# Mutational analysis of a nanobody directed at a DUF1330 protein

## The starting design

The starting design is a 116-residue nanobody (VHH) modelled against a DUF1330 domain-containing protein from Gammaproteobacteria. All structures and binding outcomes described here are computed rather than measured.

Target sequence: MAGFVIGDTKTPIQMVNLLKFKDKAEYKDGRETELTGEEAYKIYATEVAGHLKKVGGKLIFSGIVSRLVIGEVDELWDWVAIAEYPNRKAMRSMIMDKDYQESEKHRSAGLSGQLNIETKTHQ

Starting nanobody: QVQLQESGGGLVQAGGSLRLSCVASGRSLSGFTTVWFRQAPGKERKFVAAISQEFSMYAESVKGRFTISRDNAKNTVHLQMNSLKPEDTAVYYCHSRLLRGNPSYWGKGTQVTVSS

Predicted starting complex, target first:
Amino acid sequence: MAGFVIGDTKTPIQMVNLLKFKDKAEYKDGRETELTGEEAYKIYATEVAGHLKKVGGKLIFSGIVSRLVIGEVDELWDWVAIAEYPNRKAMRSMIMDKDYQESEKHRSAGLSGQLNIETKTHQ
Amino acid sequence: QVQLQESGGGLVQAGGSLRLSCVASGRSLSGFTTVWFRQAPGKERKFVAAISQEFSMYAESVKGRFTISRDNAKNTVHLQMNSLKPEDTAVYYCHSRLLRGNPSYWGKGTQVTVSS
Repeated sequence: MAGFVIGDTKTPIQMVNLLKFKDKAEYKDGRETELTGEEAYKIYATEVAGHLKKVGGKLIFSGIVSRLVIGEVDELWDWVAIAEYPNRKAMRSMIMDKDYQESEKHRSAGLSGQLNIETKTHQ
Repeated sequence: QVQLQESGGGLVQAGGSLRLSCVASGRSLSGFTTVWFRQAPGKERKFVAAISQEFSMYAESVKGRFTISRDNAKNTVHLQMNSLKPEDTAVYYCHSRLLRGNPSYWGKGTQVTVSS
């Protein structure tokens, strides 16, 4: 019991987001839009910076995928973003926040695919 | 009800500057996300810049030339446009929304024309 509770609550985590955009944003609530998926995601990205700050997190990297240098994949991602949280509880708190959930609608509207990968600094 | 009013558009020579303003009436913009869009003749509306609280994001085509900011005392969001190019010619629209409670609000637009 102690191991799974203590280990997770103290260690900062870095969430790696691999993102693929829709051509046109599609909102689940049926709202009409002329936004591209990337444009909708940018609205989310602007708002989430505040949500991150509120829980002690921050965005530590954001970049456009420019090319595959080595390797083979069926599809390449469009964008990579890395957010740091002080711990998993902080991330959970953000996700449960109702203001975040409104911002997340833009995220969902913009993405055709994603991977959200937890990592930790090995130092 | 919230109404948005854009101002600051006009005719300017390439390399010049303009400052657009979006003033809200009815409610404070401090709880809003404000986005500037632009639409050139015959083209689709495009994202230019967004601001939420102190955070901002830009379209790649304007990064380094445009700056979005908010003046809470004047209930106004600004778009400072420097090093203007003819391809920046468009009607610029202010769009604001609350985080909760849809609906969102649009201004009527302000024309920006950049001559060679």

Residues are numbered sequentially along each chain, without an antibody numbering scheme.

The nanobody lies across a helical stretch of the target, from Glu39 to Lys53. Its CDR2 covers much of this surface through Ala50, Ser52, Glu54, Phe55 and Met57. Binder Thr33 and Val35 in CDR1 meet target Glu47 and Ile43, respectively, while CDR3 reaches target Glu47, Asp99 and His106. In the framework, Phe37 rests on target Leu35, and Phe47 on target Glu39 and Lys42.

Each round mutates the parent sequence, meaning the best design so far, and is judged against it. Mutations always refer to the binder.

## Contacts with the target's charged residues

Round 1 tests T33G/R97K. Binder Thr33 hydrogen-bonds to target Glu47, while Arg97 in CDR3 forms a salt bridge with that glutamate, hydrogen-bonds to target His106 and lies near the like-charged target Arg31. The predicted effect is to reduce binding sharply. No reliable complex emerges. Glycine has no hydroxyl and lysine offers fewer hydrogen-bond donors than arginine, so Glu47 may be left poorly satisfied, although either mutation could be responsible.

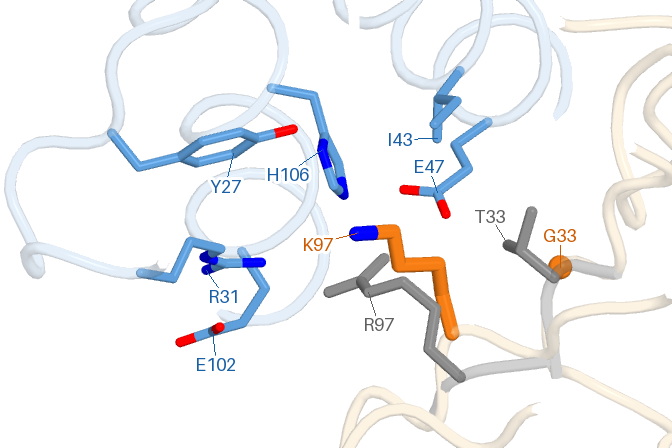
T33G/R97K overlaid on the parent pose near target Glu47 and His106, with old side chains in gray, new ones in orange and target residues in blue. The close-ups each come from a single predicted structure, whose polar contacts are dashed; the discussion ignores those that don't recur across predictions.

Round 2 introduces E54T/L99F. Binder Glu54 pairs with target Lys53, and Leu99 in CDR3 lies against target Glu47 and Asp99. Relative to the parent sequence, the variant is predicted to bind far more weakly. Its placement is uncertain. Threonine cannot maintain the salt bridge, and a rigid phenyl ring may fit poorly between the acidic side chains.

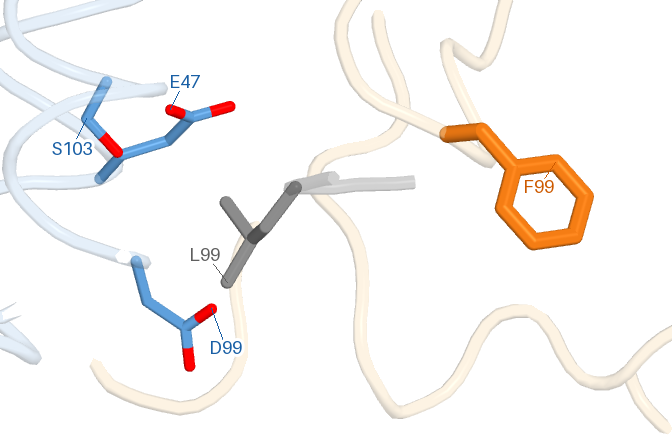
L99F overlaid on the parent pose beside target Glu47, Asp99 and Ser103.

Round 3 makes S52W/L99I, replacing the serine that contacts target Thr46 and Glu47 and again changing Leu99. With these mutations, predicted binding stays about the same. Trp52 lies on target Glu47 and Gly50, Ile99 keeps only the Glu47 contact, and binder Thr33 no longer packs against Glu47. There is evidently room for a large ring at 52, though any gain may be offset by the lost contacts. The starting design remains the parent.

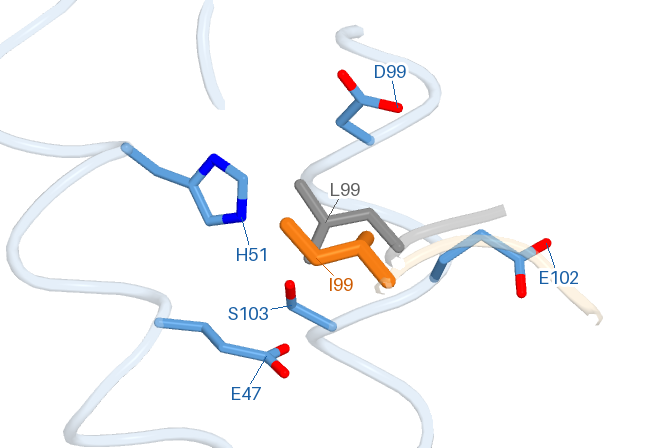
L99I with target Glu47, His51, Asp99, Glu102 and Ser103.

## CDR2 along the helical face

Round 4 tests S52Y/S56T. Binder Ser52 sits against target Thr46 and Glu47, whereas Ser56 has no persistent contact. The pair boosts predicted binding greatly. Tyr52 retains both contacts, and Thr56 grazes target Thr46. Elsewhere, binder Tyr58 gains a backbone hydrogen bond with target Lys42, and binder Glu60 meets target Ile64. The tyrosine ring plausibly covers the helix more fully and helps seat CDR2, but its contribution is not separated from that of Thr56. Both mutations are carried forward.

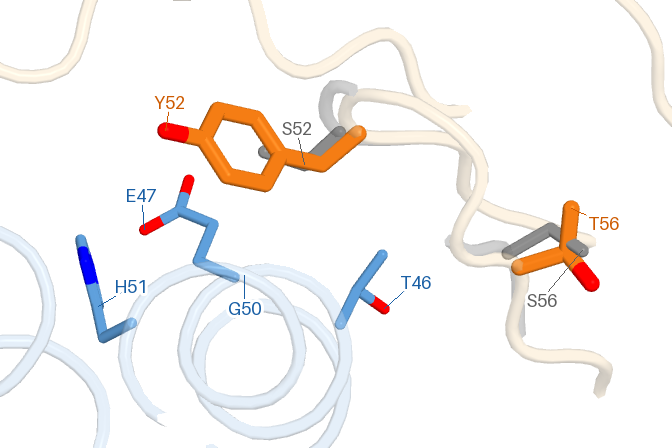
S52Y/S56T against target Thr46, Glu47, Gly50 and His51.

Round 5 combines Y52G/A59Y, changing the ring over target Thr46 and Glu47 and an alanine that only brushes target Lys42. Computationally, this binder compares very unfavorably with the parent. It finds no dependable orientation. Glycine removes the packing surface and may loosen CDR2, while tyrosine at 59 could crowd the region near Lys42.

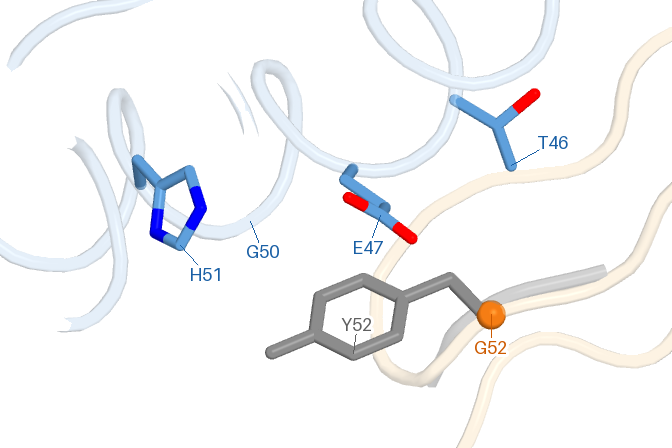
Y52G overlaid on the parent pose at target Thr46, Glu47, Gly50 and His51.

## The flanking loops and CDR2

Round 6 introduces T33S/R100S. Binder Thr33 hydrogen-bonds to target Glu47, and Arg100 in CDR3 forms a salt bridge with target Asp99. The modelled effect is to improve binding. Ser33 preserves the Glu47 bond, while Ser100 contacts target Lys98 and hydrogen-bonds to Asp99 through both side chain and backbone. Binder Val35 engages target Ile43, and framework Glu44 and Arg45 reach target Glu34, although binder Met57 leaves target Ala45. The smaller side chains may permit closer seating, and serine would avoid repulsion from Lys98. Both mutations join the parent sequence.

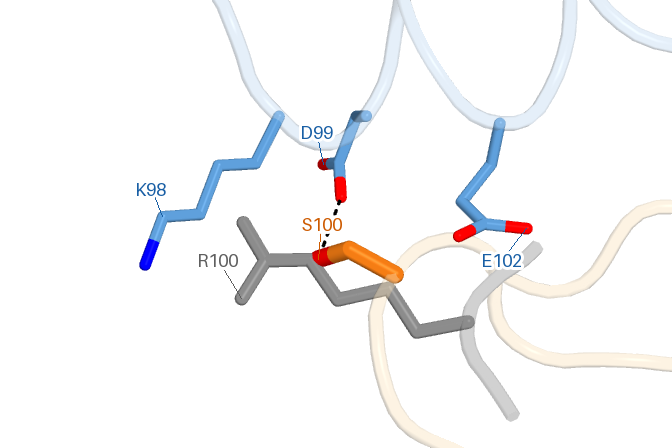
R100S beside target Lys98, Asp99 and Glu102.

Round 7 tests Y52S/Q53D. In the current parent, Tyr52 spans target Thr46, Glu47, Gly50 and His51, while Gln53 lightly touches Gly50. The variant is expected to bind much more weakly than this parent. No trustworthy complex is obtained. Serine at 52 supports a complex in the starting design, so losing the ring may be only part of the explanation; aspartate also adds negative charge near an acidic patch.

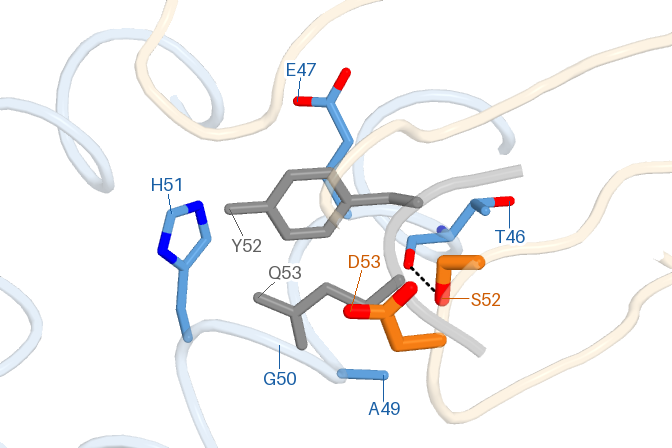
Y52S/Q53D with target Thr46, Glu47, Ala49, Gly50 and His51.

Round 8 makes Q53E/A59V/L99M/S100A. Binder Gln53 and Ala59 make marginal contacts with target Gly50 and Lys42, respectively, while Leu99 packs against target Asp99 and Ser100 hydrogen-bonds to it. With these mutations, predicted binding goes down. Glu53 and Val59 remain peripheral, and Met99 reaches both target Glu47 and Asp99. Ala100 keeps the Lys98 contact and the backbone bond but lacks the side-chain bond to Asp99. Binder Val35 also loses target Ile43, and binder Glu60 loses a salt bridge with target Lys42. These losses probably outweigh methionine's extra contact.

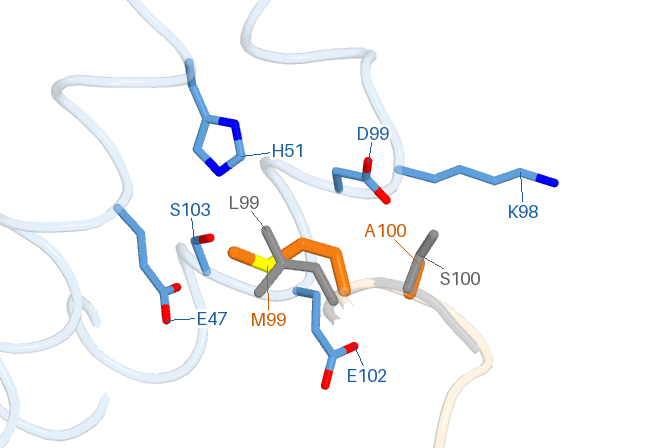
L99M/S100A near target Glu47, Lys98 and Asp99.

Round 9 introduces S33G/Y52Q/F55S/T56S. Binder Ser33 bonds to target Glu47, Tyr52 covers the middle of the helix, Phe55 rests on target Ala49, Gly50 and Lys53, and Thr56 skims target Thr46. Together the mutations reduce predicted binding severely. The model cannot place the variant reliably. Target alanine and glycine leave a shallow surface suited to flat rings, so removing both rings along with the Ser33 hydroxyl is likely to be costly.

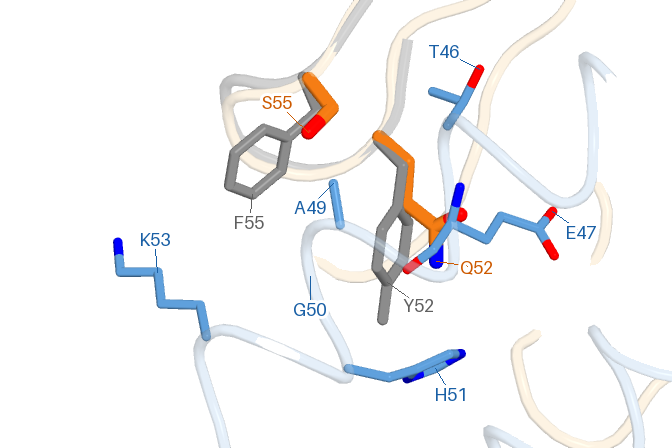
Y52Q/F55S overlaid on the parent pose along target Thr46, Glu47, Gly50 and Lys53.

## The surface around target Ile43, Thr46 and Glu47

Round 10 tests V35Y/A50S. Binder Val35 makes a hydrophobic contact with target Ile43, and Ala50 lies against target Thr46. In the calculations, this binder fares far worse than the parent. Its binding mode is unresolved. Tyrosine may be too large for the space against Ile43, whereas serine adds only a hydroxyl, but this round cannot distinguish their effects.

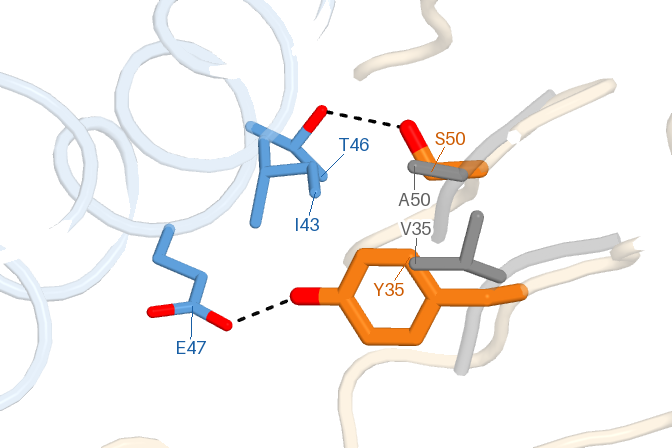
V35Y/A50S facing target Ile43, Thr46 and Glu47.

Round 11 combines S33N/A50Y/Q53Y/F55W. The original residues contact target Glu47 (Ser33), Thr46 (Ala50), Gly50 (Gln53, faintly) and the Ala49, Gly50 and Lys53 patch (Phe55). The computed effect is a large reduction in binding. No credible docking results. Every replacement is larger, and their combined bulk, perhaps especially at binder position 50, may hold the nanobody away from the helix.

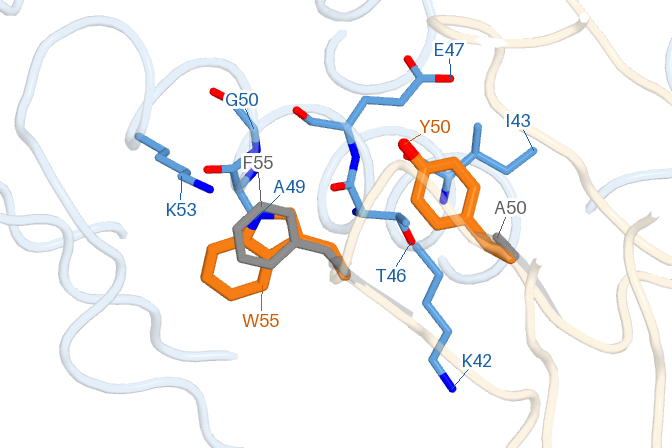
A50Y/F55W overlaid on the parent pose near target Thr46, Ala49, Gly50 and Lys53.

Round 12 makes S33Q/R97I. Both original residues engage target Glu47, Ser33 by a hydrogen bond and Arg97 by a salt bridge, and Arg97 also bonds to target His106. Against the parent sequence, the variant is predicted to be a much weaker binder. Its position is poorly determined. Glutamine may be too long to reproduce the serine's geometry, and isoleucine offers the carboxylate neither charge nor a side-chain donor.

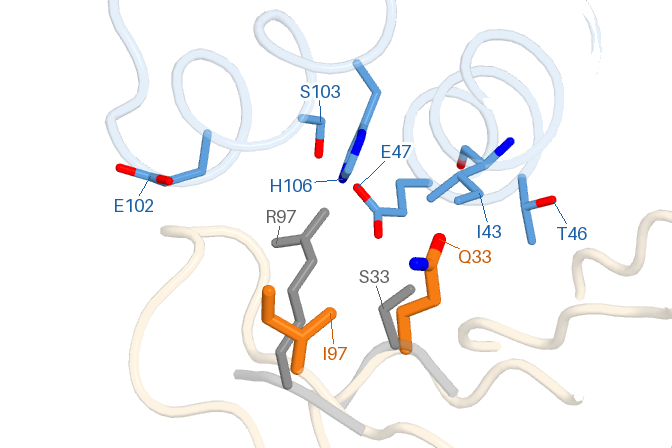
S33Q/R97I overlaid on the parent pose near target Glu47, Glu102 and His106.

## CDR2 from target Thr46 to Lys53

Round 13 tests Y52N/Q53G/F55T/L99P. Binder Tyr52 and Phe55 cover the helix on either side of target Gly50, Gln53 just reaches that glycine, and Leu99 contacts target Asp99. With this set, modelled binding drops steeply. There is no well-defined complex. As in round 9, both rings give way to smaller polar groups, and glycine and proline may additionally alter the loop conformations.

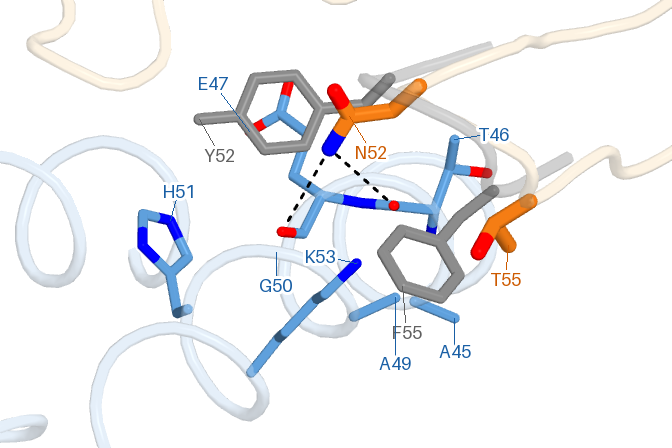
Y52N/F55T along target Thr46, Glu47, Gly50, His51 and Lys53.

Round 14 introduces Y52F/E54Y, changing the tyrosine over target Thr46, Glu47, Gly50 and His51 and the glutamate paired with target Lys53. The pair lowers predicted binding substantially. The variant cannot be positioned with confidence. Because phenylalanine preserves the ring and round 2 also removes Glu54, the lost salt bridge is a reasonable suspect. A role for the Tyr52 hydroxyl cannot be excluded.

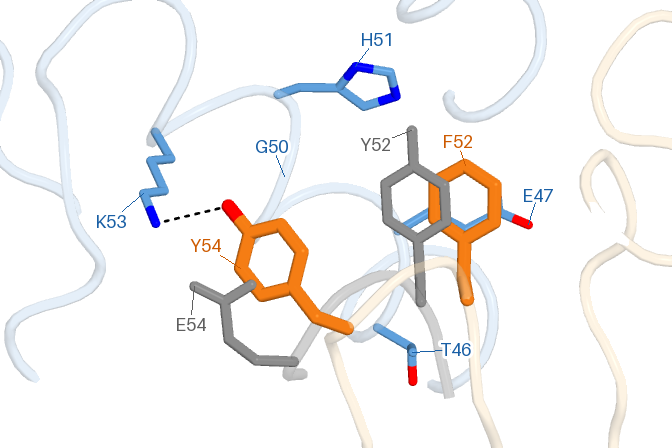
Y52F/E54Y with target Thr46, Glu47, Gly50, His51 and Lys53.

Round 15 makes I51T/Y52S. Binder Ile51 has only a glancing contact with target Thr46, next to the broad footprint of Tyr52. Computationally, the variant falls far short of the parent. It has no convincing bound arrangement. Serine gives up the ring's coverage, and threonine may weaken the internal packing that supports CDR2, which contacts with the target would not reveal.

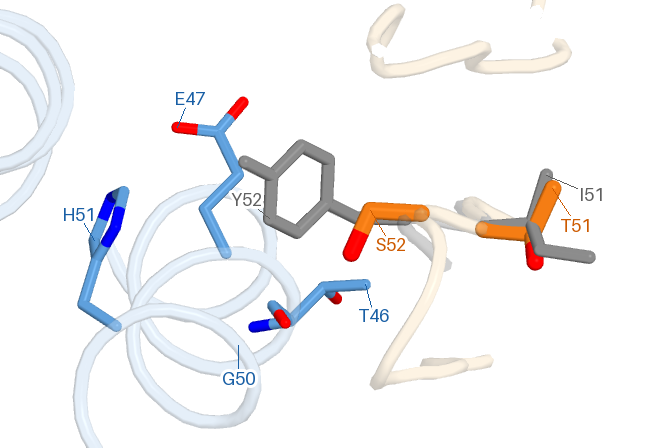
I51T/Y52S overlaid on the parent pose at target Thr46, Glu47, Gly50 and His51.

Round 16 tests S33D/A50R/Y52I/Q53M. These positions supply the hydrogen bond to target Glu47 (Ser33), packing on Thr46 (Ala50), the central ring (Tyr52) and a slight contact with Gly50 (Gln53). The predicted effect is to weaken binding greatly. No reliable pose is found. Aspartate would face a like charge in Glu47, arginine may not fit against Thr46, and isoleucine lacks a flat face.

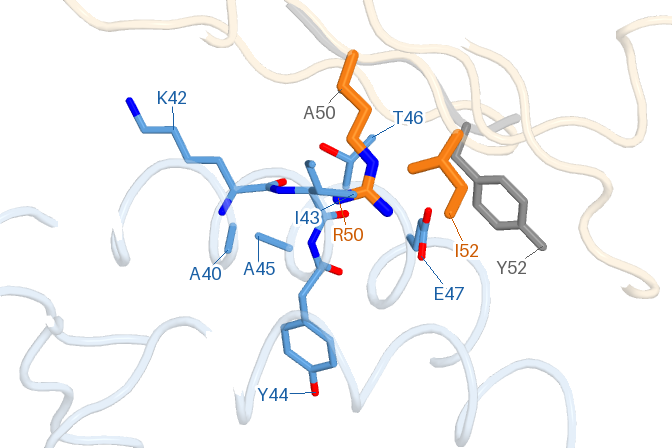
A50R/Y52I overlaid on the parent pose near target Lys42, Ile43, Thr46 and Glu47.

## Contacts of CDR2 and CDR3

Round 17 introduces F55R/L99T. Binder Phe55 lies on target Ala49, Gly50 and Lys53, and Leu99 on target Asp99. Compared with the parent sequence, the variant is expected to bind far less well. Its orientation is uncertain. Arginine would bring positive charge next to Lys53, while threonine offers less packing surface than leucine.

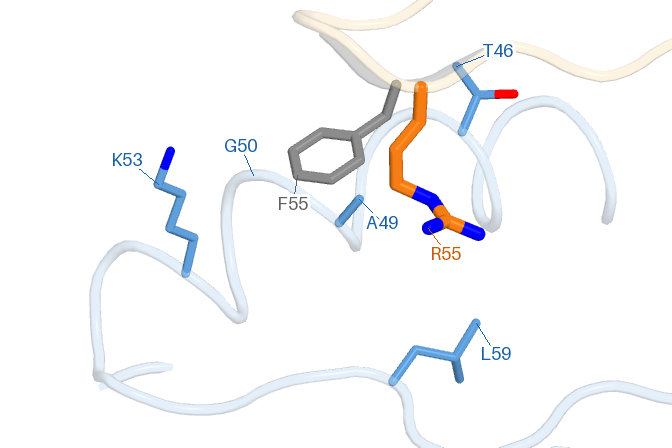
F55R beside target Thr46, Ala49, Gly50 and Lys53.

Round 18 combines A50S/R97K/G101E/N102A. Binder Ala50 contacts target Thr46, Arg97 engages target Glu47 and His106, and Gly101 and Asn102 in CDR3 have no persistent contacts. With these mutations, predicted binding goes up. Ser50 adds a hydrogen bond to Thr46, Lys97 trades the arginine's interactions for packing against target Glu102, and binder Met57 regains target Ala45. Binder Glu101 and Ala102 still make no lasting contact. The new hydrogen bond is a plausible contributor, though no mutation is isolated. All four are retained. That A50S and R97K are tolerated here points toward V35Y in round 10 and T33G in round 1 as the damaging mutations, with the caveat that the backgrounds differ.

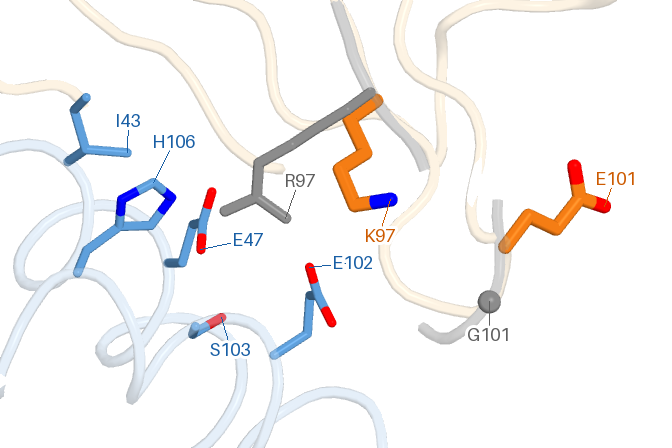
R97K/G101E with target Glu47, Glu102 and His106.

## The resulting complex

The best design overall is the round 18 variant, which carries T33S/A50S/S52Y/S56T/R97K/R100S/G101E/N102A. It has a confidently modelled interface and is predicted to bind far better than the starting design.

Final nanobody: QVQLQESGGGLVQAGGSLRLSCVASGRSLSGFSTVWFRQAPGKERKFVASIYQEFTMYAESVKGRFTISRDNAKNTVHLQMNSLKPEDTAVYYCHSKLLSEAPSYWGKGTQVTVSS

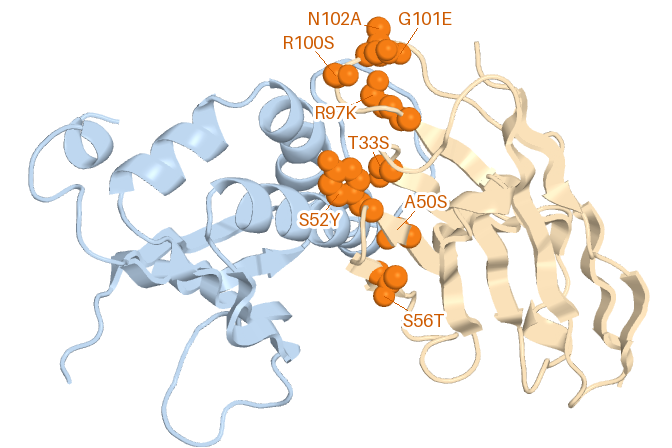
The whole final complex, with the target in pale blue, the binder in pale orange and side chains that differ from the start as orange spheres.

## What the predictions favor at this target

The predictions favor small residues close to the helix and flat rings over its shallow surface. Serines at binder positions 33 and 50 hydrogen-bond to target Glu47 and Thr46, and a compact Val35 meets target Ile43. Tyr52 and Phe55 cover the region around target Gly50, while Glu54 pairs with target Lys53 and Met57 packs against target Lys42, Ala45, Thr46 and Trp79.

The framework extends this interface. Binder Phe37 and Phe47 provide packing, and binder Glu44, Lys46 and Glu60 complement target Lys24, Glu39 and Lys42, respectively; none of these positions is varied here. In CDR3, the favored designs keep a basic residue at 97, leucine at 99 and serine at 100, although Ser100 is not among the final model's main contacts. The original salt bridges from 97 and 100 appear dispensable.

The models argue against losing the hydroxyl at 33, adding bulk at 35 or 50, removing the rings at 52 and 55, or giving up the acid at 54. Like charges facing target Glu47 or Lys53 also appear unfavorable. Because every variant carries several mutations, these preferences are inferences from combinations, and actual binding remains untested.